Researcher: Which surface does this nanobody cover on its target, archaeal DNA-directed RNA polymerase subunit F?

The target sequence: MVITEETPITMAEVAALAGDSDREKEIKVFIKKFVKMDAKKAKEMSDELKALDLIKLKDAYIVKIVDFMPEDASELNKVVSEVSLDQEEINKILDVVKKY

The starting nanobody: EVQLVESGGGLVQPGGSLRLSCAASGFTYSNAYYSWVRQAPGKGLEWIGRIFGSGGTKYNPSLKSLVTISRDNSKNTLYLQMNSLRAEDTATYYCARSDYAIIGGIIYYNEGMLYWGQGTTVTVSS

Computed backbone of the complex, before any changes:
């Protein structure tokens, strides 16, 4: 994923105009903004998984799912190996994870 | 005093492979995830991917086949493995860390706990 600047000038032009410290500030702002958006997605996924209100899906499993980001039933069963999920439960969980 | 230091950059031929490292030191809080980003000369910043908690990864779809992010918790170090490198992969590569908390199974990120390194430069040229 590439975040495109809305300004009319390139990063090289910005650095030439503003000097090294301003270029470093621009890079810092990008990294901060993007990393914070990823952290928010992790929290949102946690909230959605909890909202499924599945008895077998305890808090510790929600954290493991967000941590490992399983893409299919095989991966999910490895993450939550101590419980037996039925197909409907598996589908509900994977549908949440796929949004993120 | 916390620090992220990227290393492993350098000159590599097209088609080659390179593993970058990000050494994390001084952190006393363990709940974090890490990202790799890069910036090619004259271009905007590009997100490569992240590793969450103890192992979950997610990648920029356009780069997924070329990169692998991993970590060695015993060395407090992250890695970015890059394969089949091309000239367009010439860039400065940065790692970044974002802290999070877990309360009642819900993940809360901490805006005040964002850190990033000074970068390591990769040049892909024959």
């Amino acid at each position: 994923m590439v975040i495109t600047e809305e300004t009319p000038i390139t990063m090289a032009e910005v650095a030439a105009l503003a000097g090294d410290s301003d270029r470093e500030k621009e890079i810092k702002v990008f990294i901060k903004k993007f990393v914070k958006m990823d952290a928010k997605k992790a929290k949102e996924m946690s909230d959605e998984l909890k909202a499924l209100d599945l008895i077998k899906l305890k808090d510790a499993y929600i954290v493991k799912i967000v941590d490992f980001m399983p893409e299919d039933a095989s991966e999910l069963n490895k993450v939550v190996s101590e419980v037996s999920l039925d197909q409907e439960e598996i589908n509900k969980i994977l549908d949440v994870v796929k949004k993120y | 005093e916390v620090q992220l230091v990227e290393s492993g950059g350098g000159l590599v031929q097209p088609g080659g492979s390179l593993r970058l490292s990000c050494a994390a030191s001084g952190f006393t809080y363990s709940n974090a995830y890490y990202s790799w980003v890069r910036q090619a000369p004259g271009k905007g910043l590009e997100w490569i991917g992240r590793i969450f908690g103890s192992g979950g990864t997610k990648y920029n779809p356009s780069l997924k086949s070329l990169v692998t992010i991993s970590r060695d918790n015993s060395k407090n170090t992250l890695y970015l493995q890059m394969n089949s490198l091309r000239a367009e992969d010439t860039a400065t590569y940065y790692c970044a860390r974002s802290d999070y908390a877990i309360i009642g199974g819900i993940i809360y990120y901490n805006e005040g706990m964002l850190y990033w390194g000074q970068g390591t430069t990769v040049t892909v040229s024959s």

Modeller: A mostly helical one. Target Ile27, Phe30, Ile31, Phe34 and Val35 form a hydrophobic strip leading to Asp38, and a second patch surrounds Asp67 and Phe68. Every structure and binding effect here comes from computation, with nothing measured. Numbering is sequential along each chain, not by an antibody scheme. Swaps are always in the binder, and each mutant is compared with the parent sequence, the best design so far.

Researcher: Would Gly53Lys + Lys58Tyr bind any differently from the starting nanobody?

Modeller: Yes, more weakly, by prediction. The Gly53 backbone hydrogen-bonds to target Asp67, while Lys58 grazes target Tyr100. The mutant cannot be placed reliably, so its contacts are unknown.

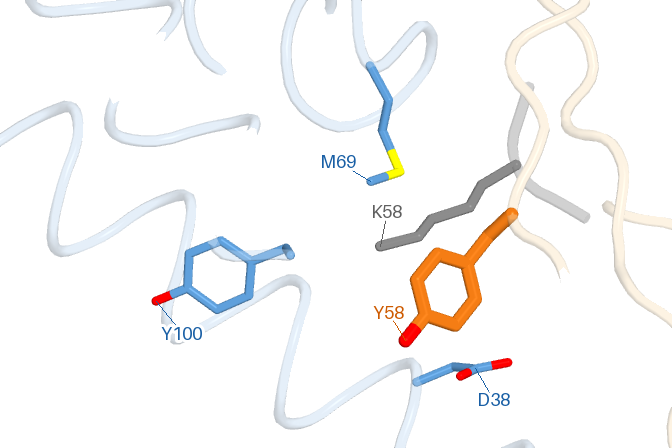
Lys58Tyr near target Asp38, Met69 and Tyr100, with the old side chain gray, the new one orange and target residues blue. Each close-up shows one of several predicted models, with close polar atoms joined by dashes; only those that persist from model to model count as bonds in the text.

Researcher: Is Phe52Leu + Ile107Pro likely to harm binding?

Modeller: No, it is predicted to help, and becomes the parent sequence. Leu52 keeps the packing against target Asp67, while position 107 trades target Val66 for Ala42. The binder shifts: its Tyr33 gains a hydrogen bond to target Asp38, its Tyr94 meets target Arg23, and its Gly104 loses a backbone hydrogen bond to target Lys50. Proline may stiffen the CDR3 loop helpfully, but either swap could be responsible.

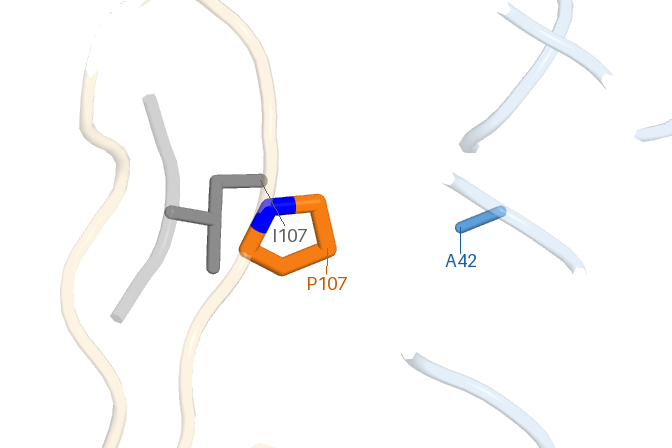
Ile107Pro beside target Ala42, with the old binder laid onto the new pose.

Researcher: Would Ser54Asn + Gly55Tyr bind less well than the parent sequence?

Modeller: Yes, far less well in the prediction. Ser54 hydrogen-bonds to target Asp67 and Gly55 brushes target Phe68, whereas the mutant finds no convincing fit. This part of CDR2 may need glycine's small size or flexibility.

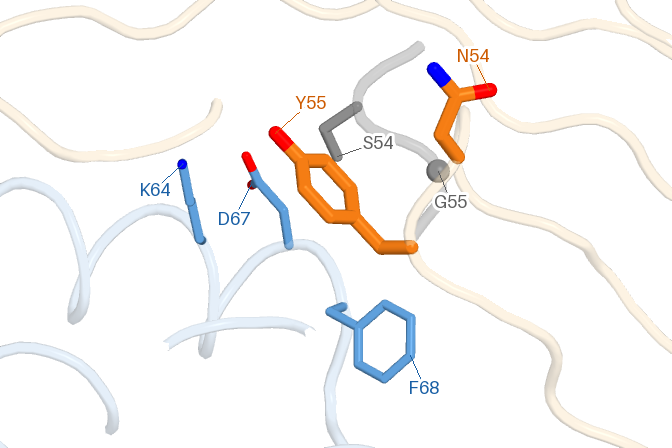
Ser54Asn + Gly55Tyr near target Lys64, Asp67 and Phe68.

Researcher: Any binding penalty from Gly55Phe + Gly105Ile?

Modeller: Yes, a large predicted penalty. The glycines lightly touch target Phe68 and Val63, respectively. Those neighbours are hydrophobic, yet adding hydrophobic side chains leaves the binder's position uncertain, perhaps by distorting its loops.

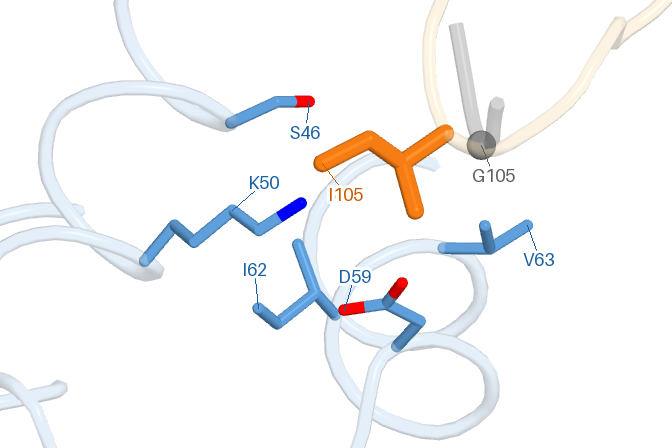
Gly105Ile near target Ser46, Lys50, Asp59, Ile62 and Val63.

Researcher: Does Ser54His + Thr57Tyr sacrifice binding strength?

Modeller: Yes, much of the predicted strength goes. Rings replace Ser54, which bonds to target Asp67, and Thr57, which skims target Asp67, Phe68 and Met69. Crowding is plausible, though no dependable structure emerges to show it.

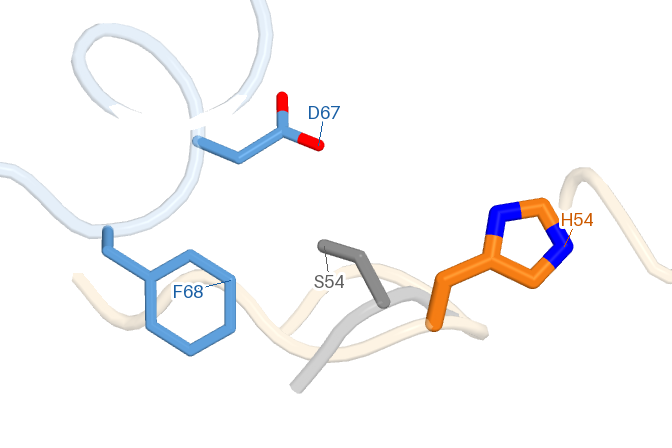
Ser54His near target Asp67 and Phe68, with the mutant laid onto the parent's pose.

Researcher: Would Tyr33Leu + Thr57Trp change how the nanobody binds?

Modeller: Yes, it is expected to bind more weakly. Tyr33 rests against target Val35 and Asp38 and hydrogen-bonds to the latter. Leucine, shorter and lacking a hydroxyl, hardly reaches either. Trp57 makes only glancing contact with target Asp67 and Phe68, and binder Tyr94 loses its packing with target Arg23.

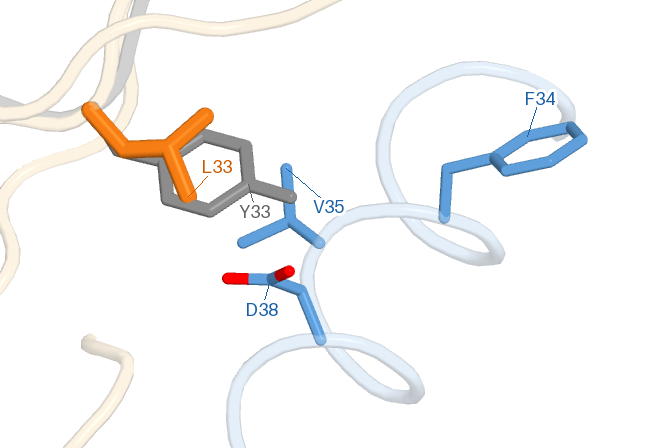
Tyr33Leu beside target Phe34, Val35 and Asp38.

Researcher: Is Tyr33Ile + Ser54Glu likely to be harmful?

Modeller: Yes, very harmful to modelled binding. The swaps replace hydrogen-bond partners of both target Asp38 and Asp67 with side chains that cannot normally donate such bonds. That may contribute, but the mutant has no trustworthy placement to inspect.

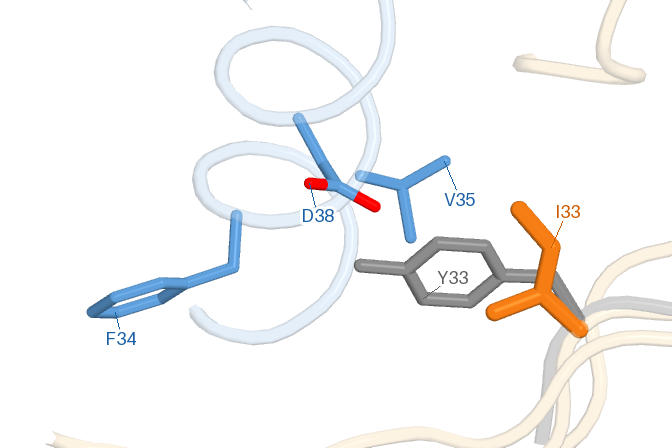
Tyr33Ile near target Phe34, Val35 and Asp38, superimposed on the parent's pose.

Researcher: Would Ser35Leu + Ser54Asp + Leu114Phe bind less well?

Modeller: No, it is predicted to bind better, and all three swaps carry forward. Leu35 lightly touches target Phe34 as well as Ile31. Phe114 covers target Ile31, Lys32 and Val35, where leucine covers Lys28 and Ile31, and binder Trp116 also gains target Ile31. Asp54 lies against target Asp67 and Phe68, giving up serine's hydrogen bond and bringing two negative charges together. Fuller coverage of the hydrophobic strip may outweigh that.

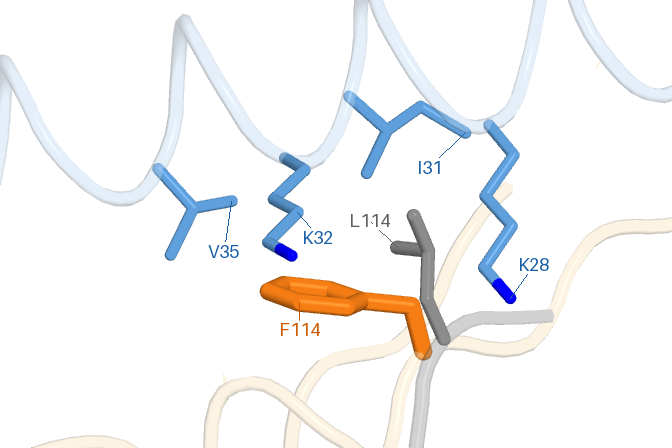
Leu114Phe among target Lys28, Ile31, Lys32 and Val35.

Researcher: Any penalty from Ile102Met + Glu111Asp?

Modeller: None; it's a predicted bonus, giving a new parent sequence. Met102 just reaches target Asp67, where isoleucine has no steady contact. The shorter Asp111 loses glutamate's packing against target Lys32 and Lys36 and its salt bridge to Lys36. These contacts don't explain the gain.

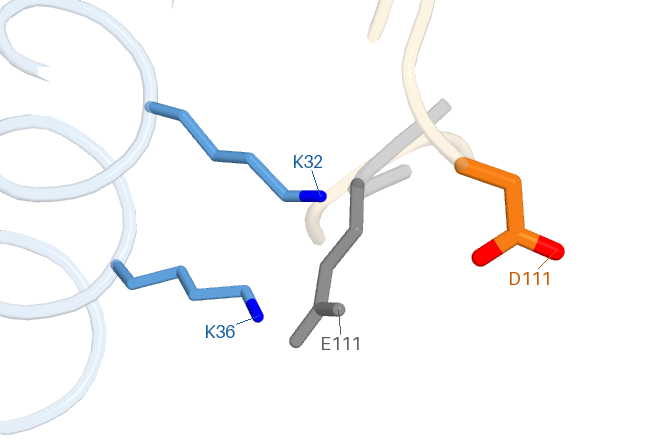
Glu111Asp near target Lys32 and Lys36.

Researcher: Does Tyr33Trp + Thr57Tyr cost binding strength?

Modeller: Yes, computed strength falls sharply. Tryptophan is aromatic but bulkier than Tyr33 and has no hydroxyl to offer target Asp38, while Tyr57 adds bulk beside the target's Asp67 patch. No clear binding arrangement remains.

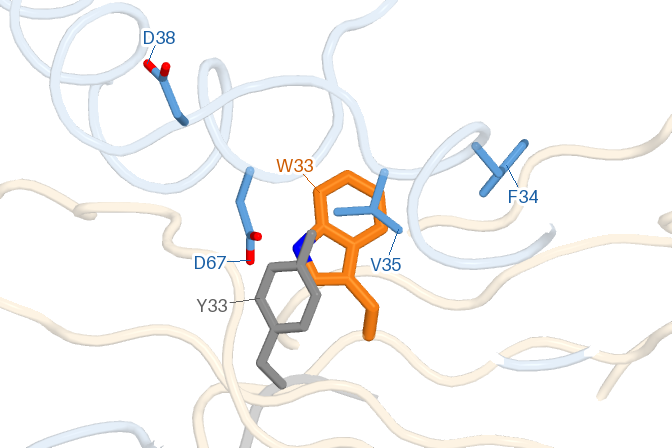
Tyr33Trp near target Phe34, Val35, Asp38 and Asp67.

Researcher: Would Gly55Leu + Ser98Asp + Gly105Tyr bind any differently?

Modeller: Yes, far more weakly, the prediction says, with no reliable pose. Both glycines, next to target Phe68 and Val63, gain large side chains. Ser98 sits against target Val35, a nonpolar neighbour that probably suits aspartate poorly. Any of the three could be at fault.

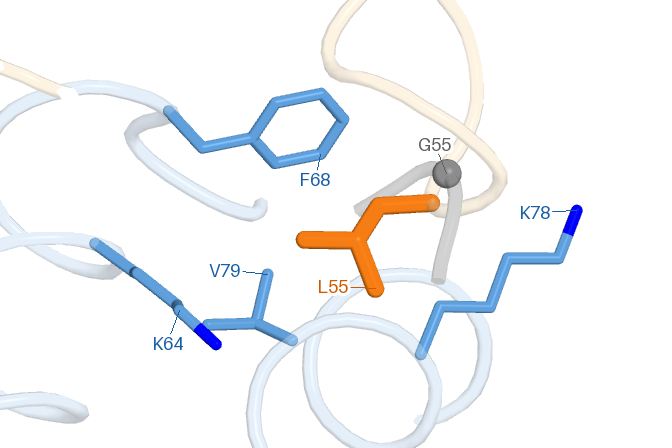
Gly55Leu near target Lys64, Phe68, Lys78 and Val79.

Researcher: Is Lys58Asn + Phe114Val likely to hurt?

Modeller: Yes, predicted binding suffers greatly. In the parent sequence, Lys58 now forms a salt bridge with target Asp38 and leans on Met69, while Phe114 spans target Ile31, Lys32 and Val35. Asparagine lacks the charge and valine the reach, which may be why the mutant cannot be placed confidently.

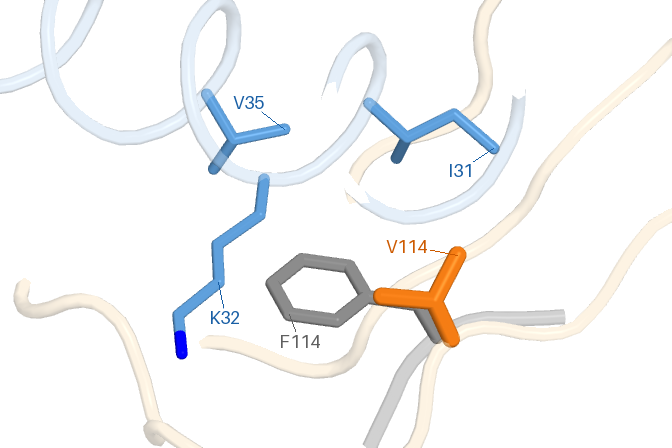
Phe114Val near target Ile31, Lys32 and Val35, overlaid on the parent's pose.

Researcher: Would Asp54Ser + Phe114Leu bind less well?

Modeller: No, about as well by prediction, so the parent sequence stays. Asp54 by now has a salt bridge to target Lys64; serine trades that for a hydrogen bond to target Asp67 and removes the like-charge pairing. Leu114 keeps target Ile31 and Lys32 but loses Val35, and binder Arg50 loses its bond to the target Asp67 backbone. Since undoing these two swaps changes little, their earlier companion Ser35Leu may matter more.

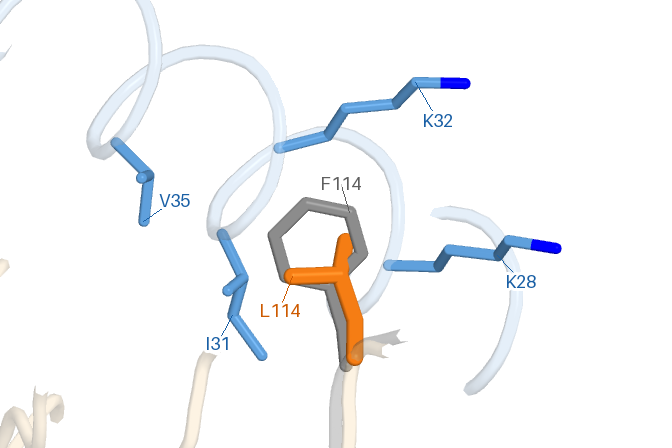
Phe114Leu among target Lys28, Ile31, Lys32 and Val35.

Researcher: Any binding penalty from Tyr33Lys + Ala96Trp?

Modeller: Yes, a heavy one is predicted. Lysine could in principle pair with target Asp38, but removes the ring against target Val35. Ala96 already sits against target Ile31, so tryptophan may not fit. The mutant's own contacts are unresolved.

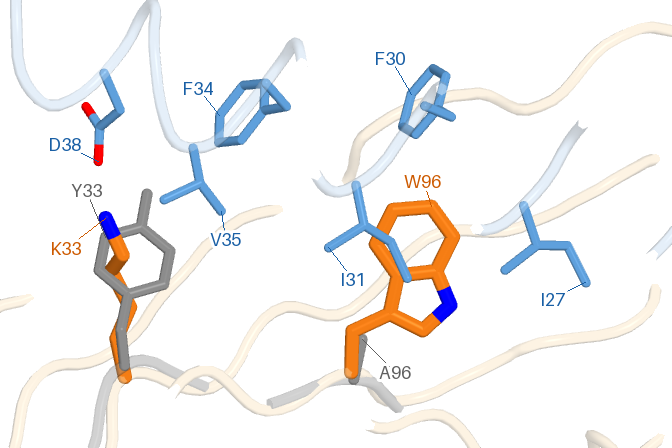
Tyr33Lys + Ala96Trp along target Ile27, Phe30, Ile31, Phe34, Val35 and Asp38, laid onto the parent's pose.

Researcher: Does Leu35Phe + Thr57Tyr sacrifice strength?

Modeller: Yes, modelled binding is far weaker. Leu35 only grazes target Ile31 and Phe34, as Thr57 does the target's Asp67 patch, but light contact need not mean room for a ring. The mutant has no well-defined pose.

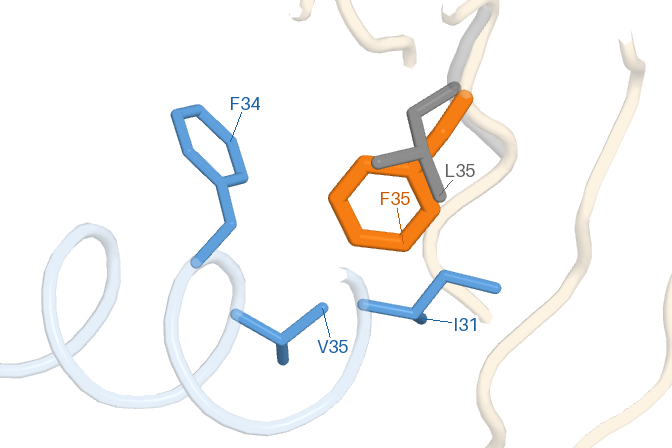
Leu35Phe near target Ile31, Phe34 and Val35, superimposed on the parent's pose.

Researcher: Would Tyr29Ser + Leu35Ser + Met102Ile bind differently from the parent sequence?

Modeller: Yes, it is expected to bind much more weakly. Position 29 has no steady contact either way. Ser35 loses the touch on target Phe34, and Ile102 that on target Asp67. Target Ile31 loses binder Trp116 but gains binder Val37, while binder Asp111 and Phe114 pick up target Lys32 and Lys28, respectively. Such modest changes don't account for so large a drop.

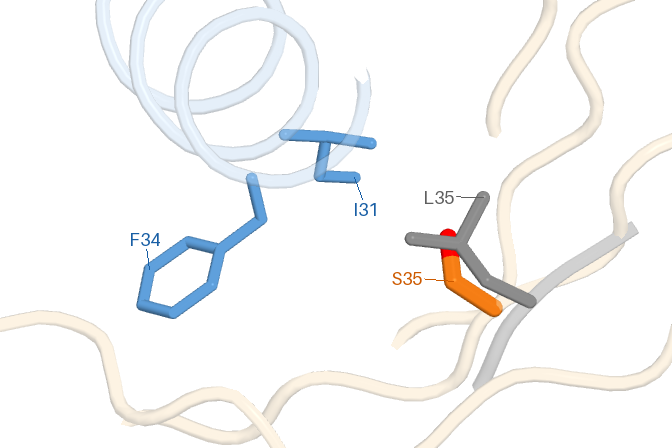
Leu35Ser beside target Ile31 and Phe34.

Researcher: Is Asp54Asn + Gly55Phe + Thr57Met likely to harm binding?

Modeller: Yes, severely, in the prediction. Phe55 does pack against target Phe68, and CDR3 gains contact with target Lys32 and Ala39. But neither Asn54 nor Met57 holds a steady contact, so the salt bridge to target Lys64 goes. Binder Lys58 also approaches the like-charged target Lys41, and the binder's own Lys64 leaves target Glu71. The added packing apparently cannot compensate.

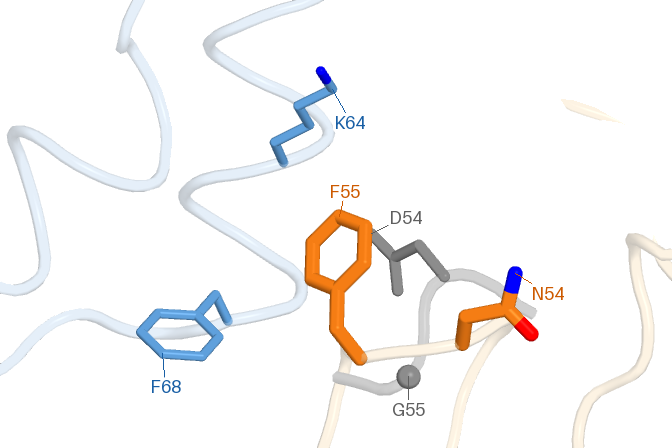
Asp54Asn + Gly55Phe near target Lys64 and Phe68, with the old binder laid onto the new pose.

Researcher: Which design comes out best overall?

Modeller: The one carrying Ser35Leu + Phe52Leu + Ser54Asp + Ile102Met + Ile107Pro + Glu111Asp + Leu114Phe. It is predicted to bind far better than the start, with moderate confidence in its interface.

Its sequence: EVQLVESGGGLVQPGGSLRLSCAASGFTYSNAYYLWVRQAPGKGLEWIGRILGDGGTKYNPSLKSLVTISRDNSKNTLYLQMNSLRAEDTATYYCARSDYAMIGGIPYYNDGMFYWGQGTTVTVSS

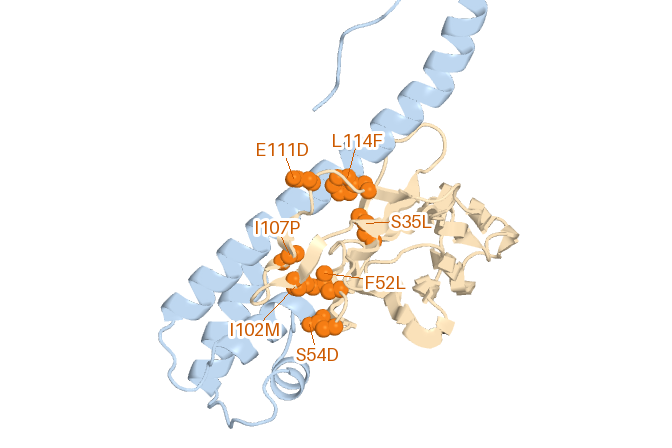
The final complex, with the target pale blue, the binder pale orange and side chains that differ from the start as orange spheres.

Researcher: What does this target want from a binder?

Modeller: The predictions favor nonpolar cover for its hydrophobic strip, supplied by binder framework residues Val37, Leu45, Trp47, Tyr94 and Trp116, with Tyr109 and Phe114 from CDR3. They favor keeping binder Ala96 and Ser98 small, with leucine at 35 and Pro107 against target Ala39 and Ala42.

Around the strip they favor polar partners. Binder Tyr33, Arg50 and Lys58 meet target Asp38 with a hydroxyl and positive charges, and binder Gln39 and Tyr94 hydrogen-bond to target Arg23. Binder Leu52 and Asp54 rest against target Asp67, though Ser54 combined with Leu114 does about as well. A salt bridge to target Lys36 appears dispensable.

They disfavor replacing binder Tyr33 or Lys58 and enlarging Gly55, Thr57 or Gly105. Every mutant doing so has weaker predicted binding, but each carries several swaps, so these are recurring patterns and no single swap's effect is established.